Designing a minibinder against a DUF1798 family protein

The starting design was a helical minibinder of 67 residues, modelled with its second and third helices lying against a DUF1798 family protein from Bacillales.

Target sequence: MTLYQQTTALLEVCEGCLTRFFTMREQAAVPDFFTDVKPFADEWQPQVNDWAQAATAWLADHPQKYMHAVQIESAKEGLNQVIVQSFYKETSKKRFTDTVFAARYTLNSLQKLLEVQ

Starting binder sequence: GIDELVEELEKELPTNARILLQAFIMQYEKGYKTNEDAEIFRKWLKGEAGSEETEEKIDRLIDLMLQ

Predicted complex (target, then binder):
Amino acid sequence: MTLYQQTTALLEVCEGCLTRFFTMREQAAVPDFFTDVKPFADEWQPQVNDWAQAATAWLADHPQKYMHAVQIESAKEGLNQVIVQSFYKETSKKRFTDTVFAARYTLNSLQKLLEVQ
Amino acid sequence: GIDELVEELEKELPTNARILLQAFIMQYEKGYKTNEDAEIFRKWLKGEAGSEETEEKIDRLIDLMLQ
Repeated sequence: MTLYQQTTALLEVCEGCLTRFFTMREQAAVPDFFTDVKPFADEWQPQVNDWAQAATAWLADHPQKYMHAVQIESAKEGLNQVIVQSFYKETSKKRFTDTVFAARYTLNSLQKLLEVQ
Repeated sequence: GIDELVEELEKELPTNARILLQAFIMQYEKGYKTNEDAEIFRKWLKGEAGSEETEEKIDRLIDLMLQ
């Protein structure tokens, strides 16, 4: 996958995590750790980590005024947390949404930079 | 205790394992997990340990949770 495709896929994951979080809260639902949570985390956390590595390498080759490796690392950590936390209605709504929106902002910013290519 | 072991393990485990440990403990504390689930989790988490010391801490944590 290209870095653009990886970035786009993670934007879709962000939207899916937002939907799941509010659905779990609305329904007062409890996820199954081994059937729902762990498989989803096993699918996406490696892809988040791969994205962060590729994005950091791209920024090293294409220096930007307002995006640097530290923002990629922050998005990586936030995405890895959101992927799991989206299942749990017990997660603070403010903390969860702030984390998703920050990661989404970084992903959108990178996506736009990659479109200029 | 449990809190201290978790704090130590979070520093020793890779990021994915740390996040899943936090989630599993919360579900167990809420009564959503069985003792069988705890044994399955122990086995998996020990596979993420980087040392025998970390494995021993995992065993102590799960043993405390099952008591």

Binder helix 2 supplied most of the contacts, with I19, L20, A23, F24, M26 and Q27 spread over a largely helical site that included target F33, F34, V84 and Y88. From helix 3, binder I40 and F41 met target F34, and W44 lay against target K38. The main polar links were a salt bridge from binder R18 to target E77 and hydrogen bonds from binder Q27 to target Y88 and the backbone of P31.

Every structure and binding outcome described here was computed, not measured. Each variant was built on the baseline, meaning the best design up to that point, and compared with it. Swaps always name binder residues.

1. R18L replaced the helix 2 arginine that formed the salt bridge with target E77. Predicted affinity fell, and the model could not place the variant reliably. Leucine cannot pair with a carboxylate, so the missing charge interaction was a plausible cause. R18 stayed.

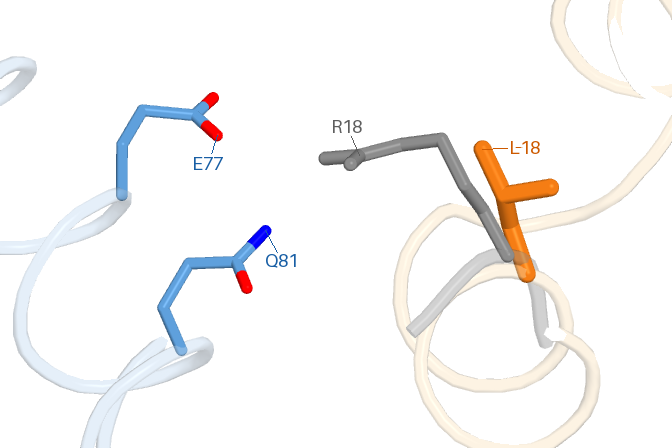
R18L is shown near target E77 and Q81, with the old side chain gray, the new one orange and target residues blue, as in all the close-ups. Each close-up shows one of several predicted models, with close polar atoms joined by dashes; the discussion ignores those that don't recur across predictions.

2. N16E put a negative charge on helix 2, where the asparagine only grazed target Q45. The swap was predicted to be very harmful and was dropped. No dependable binding pose emerged, and so light an original contact offered little explanation.

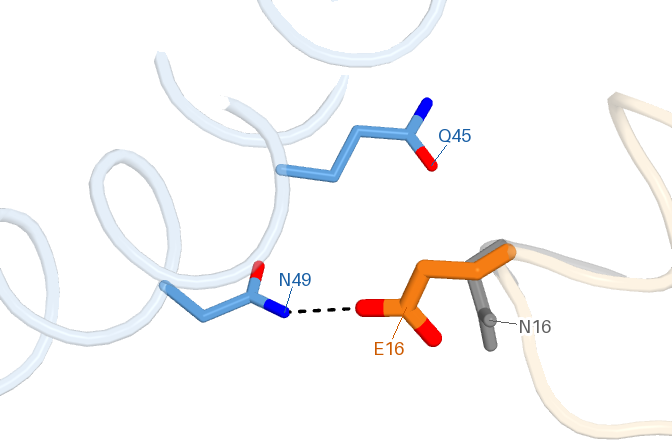
N16E is shown with target Q45 and N49.

3. N16S shortened that same residue, while L20I altered a helix 2 leucine nestled against target F33, K38 and A41. The calculation strongly disfavored the pair and left the binder's position uncertain. Isoleucine branches closer to the backbone and may have fitted this patch poorly, but the effects of the swaps could not be separated.

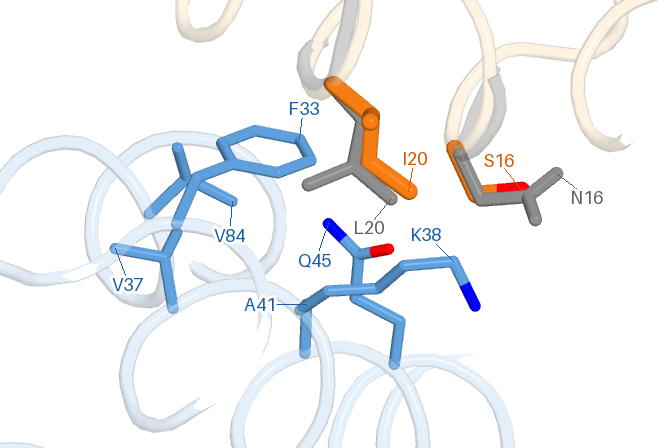
L20I and N16S are laid onto the earlier design's pose, with target F33, V37, K38, A41, Q45 and V84.

4. L20Q and F24Y added polar groups to helix 2, where L20 met target F33, K38 and A41, and F24 met target F33 and F34. The modelled interface deteriorated sharply, with no trustworthy pose remaining. Burying an amide or hydroxyl without a hydrogen-bond partner is costly, which could have applied to either swap. Neither was kept.

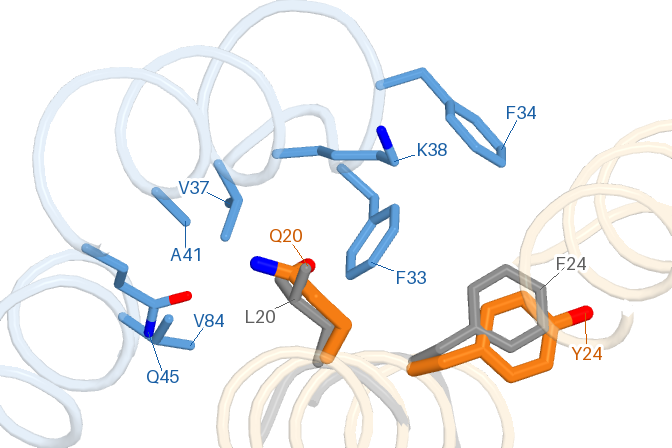
L20Q and F24Y are laid onto the earlier design's pose, with target F33, F34, V37, K38, A41, Q45 and V84.

5. A23L enlarged a helix 2 alanine that sat against target Y88. This was predicted to be highly deleterious, and the complex lost its well-defined arrangement. Probably there was room for a methyl group here and little more, so the alanine remained.

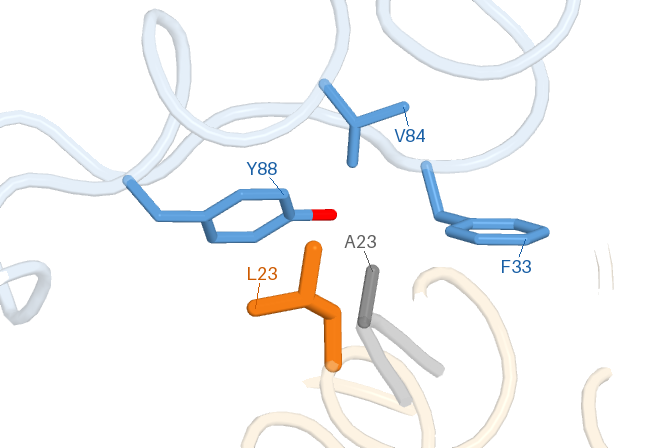
A23L is shown with target F33, V84 and Y88.

6. Y32L changed a tyrosine in the loop after helix 2 that rested on target V30. The calculation disfavored it and did not settle on a convincing pose. The broad ring may have covered V30 or supported the binder's loop better than leucine could, and it was retained.

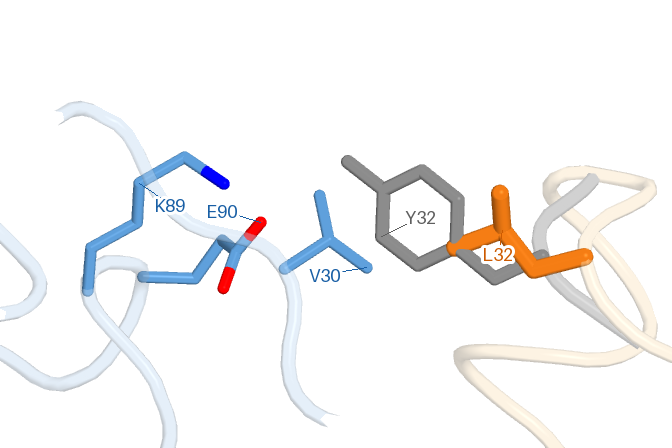
Y32L is shown with target V30, K89 and E90.

7. A38K placed a lysine on helix 3, where the alanine had no consistent contact with the target. Predicted affinity rose, and the variant became the baseline. The lysine made no lasting contact either, so any benefit was presumably indirect, perhaps through the charge balance of this acidic binder.

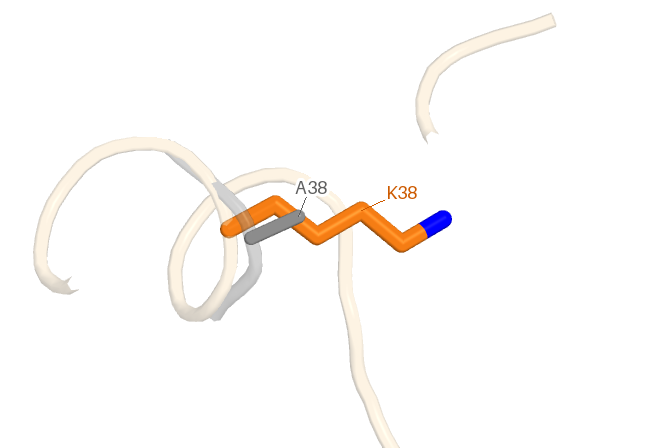
A38K is shown with no target residue close enough to be drawn.

8. N16M substituted a flexible, nonpolar side chain for the asparagine that brushed target Q45. Predicted affinity fell steeply, and the swap was discarded. The pose was too uncertain to reveal new contacts, and the reason for this baseline's sensitivity at position 16 remained unclear.

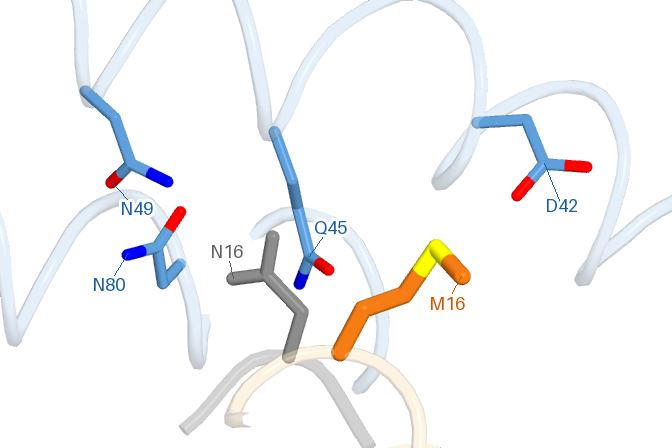
N16M is shown with target D42, Q45, N49 and N80.

9. A23Y introduced an aromatic ring in place of the alanine facing target Y88. It was predicted to be severely harmful, and no reliable complex was obtained. As with leucine, crowding was the likely problem: a ring cannot stack usefully on its neighbor unless there is space for it.

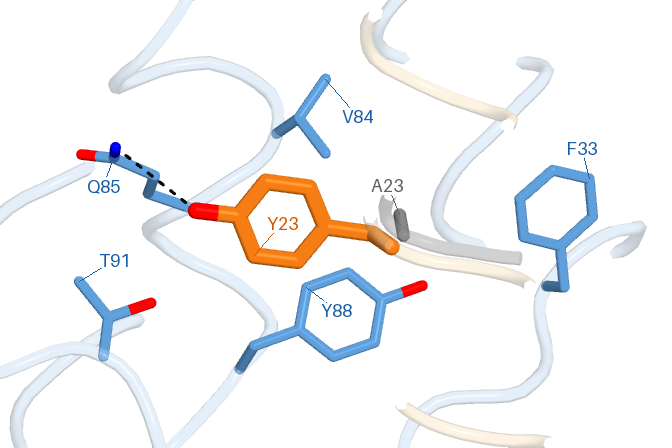
A23Y is shown with target F33, V84, Q85, Y88 and T91.

10. D37W replaced a helix 3 aspartate that lay against target F34. The modelled interface deteriorated greatly, and the baseline stood. The tryptophan reached target F33 as well as F34, and binder Y32 gained a hydrogen bond to target E90, while binder F24 lost touch with F34. These shifts did not readily explain the decline, but they showed that added contacts need not improve a design.

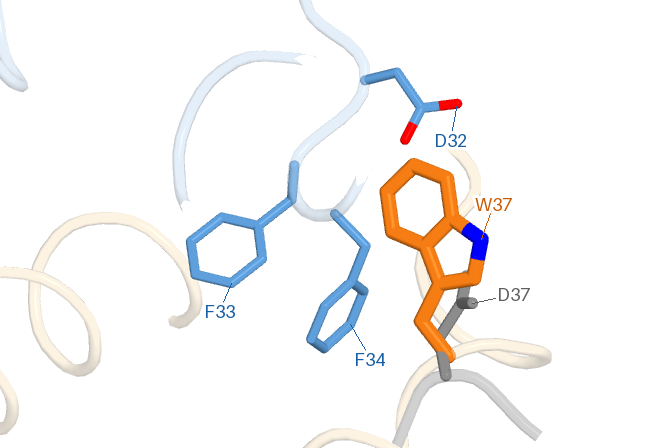
D37W is shown with target D32, F33 and F34.

11. I40R exchanged a helix 3 isoleucine, also in contact with target F34, for arginine. The swap was predicted to be beneficial and was carried forward. Arginine kept the same partner. Its long side chain may have suited the edge of an aromatic patch, since it can lie along a ring while leaving its charged tip in water.

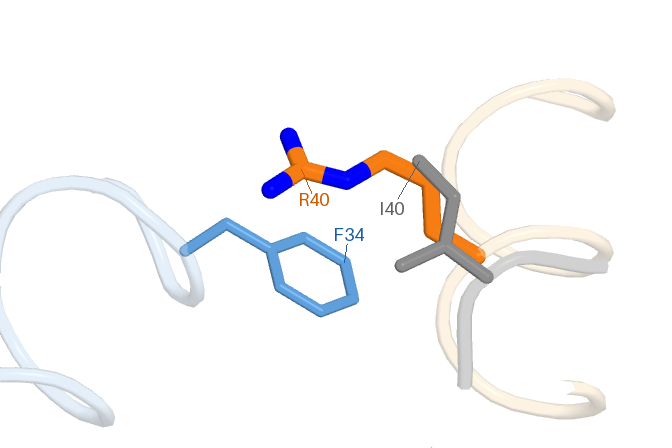
I40R is shown with target F34.

12. M26L altered the helix 2 methionine that leaned on target Y88 and E90. The modelled interface improved, giving a new baseline. Leucine touched the same residues, so the gain may have come from a closer fit or from a less flexible side chain, which gives up less freedom on binding.

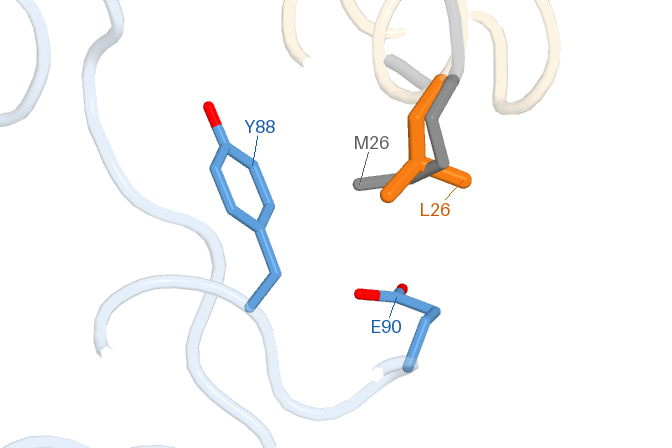
M26L is shown with target Y88 and E90.

13. N16M was tried again, now alongside R40 and L26, with the asparagine still just skimming target Q45. This time it was predicted to be neutral, and it was not adopted. Methionine settled against target Q45 and N80, and binder K30 reached target E90. The contrast with variant 8 suggested that the intervening swaps had made the modelled complex more tolerant of change here.

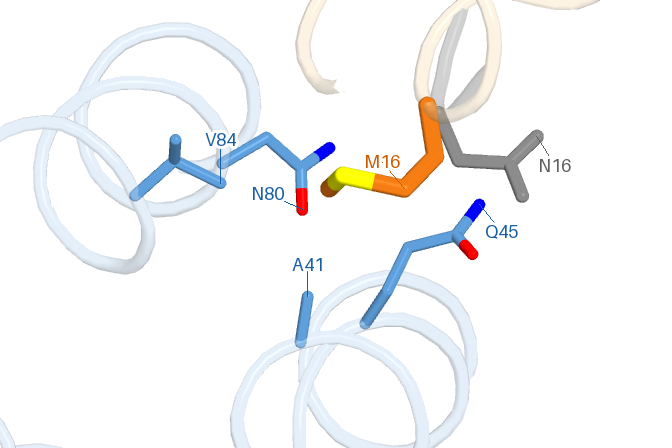
N16M is shown with target A41, Q45, N80 and V84.

14. F24M on helix 2 and F41W on helix 3 changed phenylalanines that each contacted target F33 and F34. Together they were predicted to be harmful and were set aside. W41 kept those partners, whereas M24 touched only F33. Elsewhere, binder Q27 met target F33, binder K30 met target E90, and binder Y32 hydrogen-bonded to target K89. The original rings may have fitted the aromatic cluster better, though neither swap could be blamed individually.

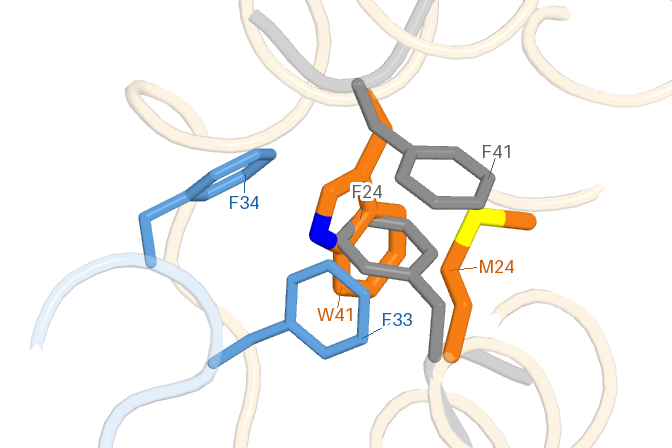
F41W and F24M are shown with target F33 and F34.

15. K33V changed a loop lysine that by now scarcely reached target F33, and R60A removed a helix 4 arginine with no regular target contact. The calculation favored the pair, and both entered the baseline. Neither new residue engaged the target steadily, while binder K30 gained contact with target E90 and binder F24 lost it with target F34. The contacts did not account for the improvement, and neither swap was tested alone.

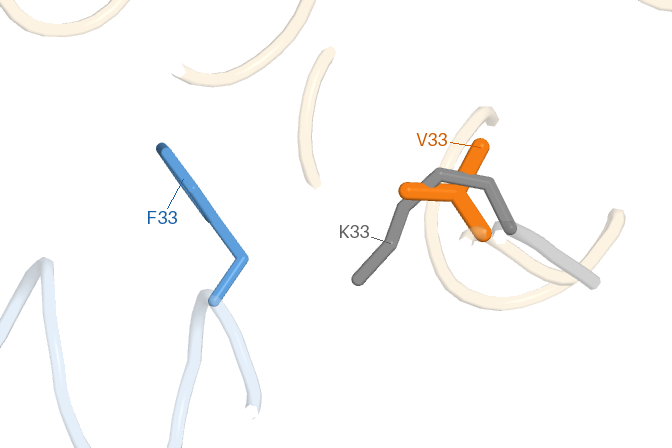
K33V is shown with target F33.

16. R40K exchanged the arginine lying on target F34 for another long, positive residue. The swap was predicted to be harmless but no improvement, so R40 stayed. Lysine preserved the contact, suggesting that reach and perhaps charge mattered more than arginine's particular head group.

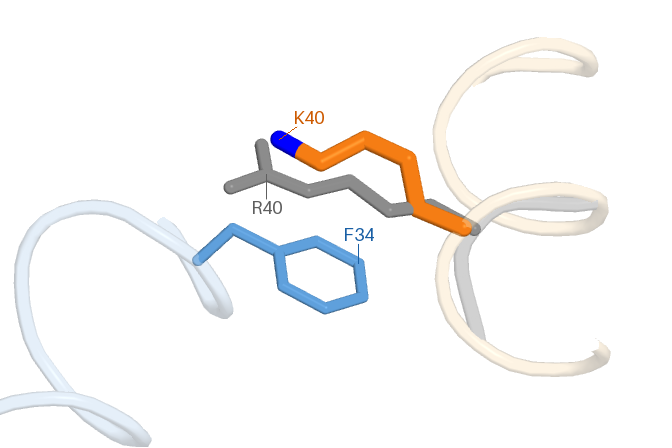
R40K is shown with target F34.

17. A23F enlarged the alanine against target Y88, and W44K replaced the helix 3 tryptophan resting on target K38. Predicted affinity fell drastically, and the binder's placement became unreliable. Phenylalanine probably crowded position 23, as leucine and tyrosine had seemed to, but setting a lysine opposite the target's lysine could also have contributed. Both swaps were dropped.

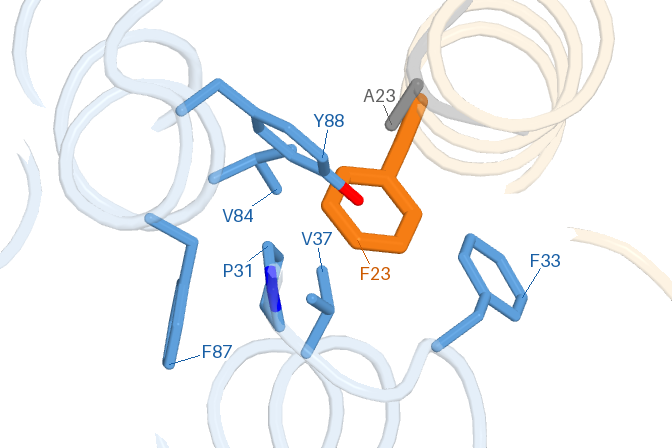
A23F is laid onto the earlier design's pose, with target P31, F33, V37, V84, F87 and Y88.

18. L26P replaced the helix 2 leucine touching target Y88 and E90, while R40E reversed the charge beside target F34. The pair was predicted to be strongly deleterious and was not kept. E40 still met F34, and binder K30 formed a salt bridge with target E90. However, P26 made no steady contact, and binder Q27 lost its hydrogen bonds to target P31 and Y88. Proline lacks the backbone hydrogen that a helix needs and may have distorted this turn, although R40E could have shared the blame.

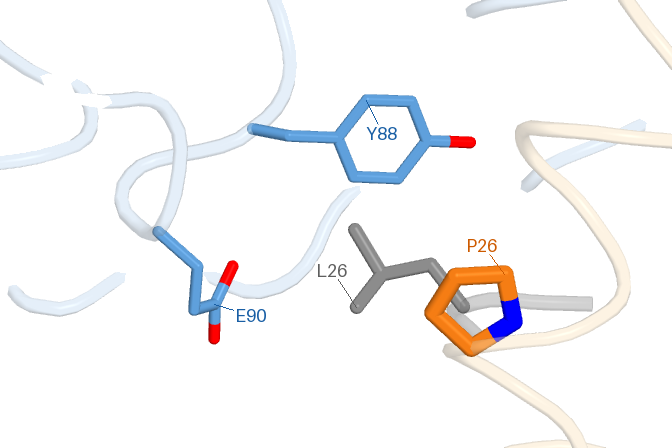
L26P is shown with target Y88 and E90.

The best design overall was variant 15, carrying M26L, K33V, A38K, I40R and R60A. It was predicted to bind far better than the starting design, and its interface was modelled with confidence.

Final binder sequence: GIDELVEELEKELPTNARILLQAFILQYEKGYVTNEDKERFRKWLKGEAGSEETEEKIDALIDLMLQ

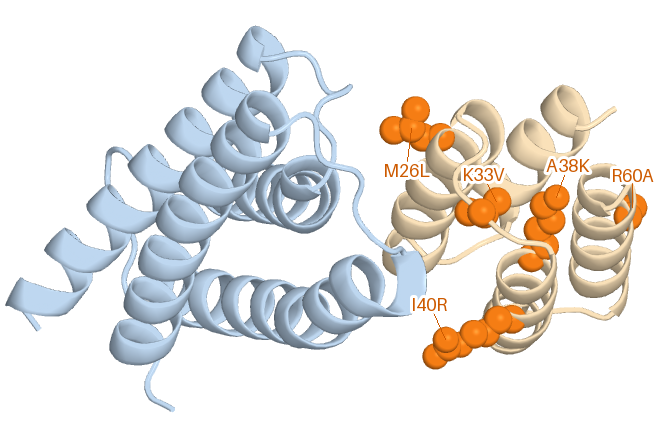
The whole final complex is shown with the target pale blue, the binder pale orange and the side chains that differ from the start as orange spheres.

The predictions favored a binder with a closely fitted, mostly nonpolar face on helix 2. That meant L20 against target F33, K38 and A41, a small alanine at 23 against target Y88, and leucine rather than methionine at 26 against target Y88 and E90. Binder I19 covered target N80, Q81 and V84, and binder Q27 hydrogen-bonded to target P31 and Y88, though neither was varied.

Around target F33 and F34, the calculations favored keeping binder F24 and F41, with a long, positive side chain at 40. Binder Y32 on target V30 and binder W44 on target K38 flanked this patch, although the evidence for F24, F41 and W44 came only from paired swaps. R18 was preferred to leucine early on, but its salt bridge was not among the final contacts.

The changes to avoid, by these predictions, were bulk at 23, tryptophan at 37, glutamate at 16 and, less certainly, polar groups at 20 and 24 or proline at 26. The favored variants kept the core fit and refined its edges or positions away from the target.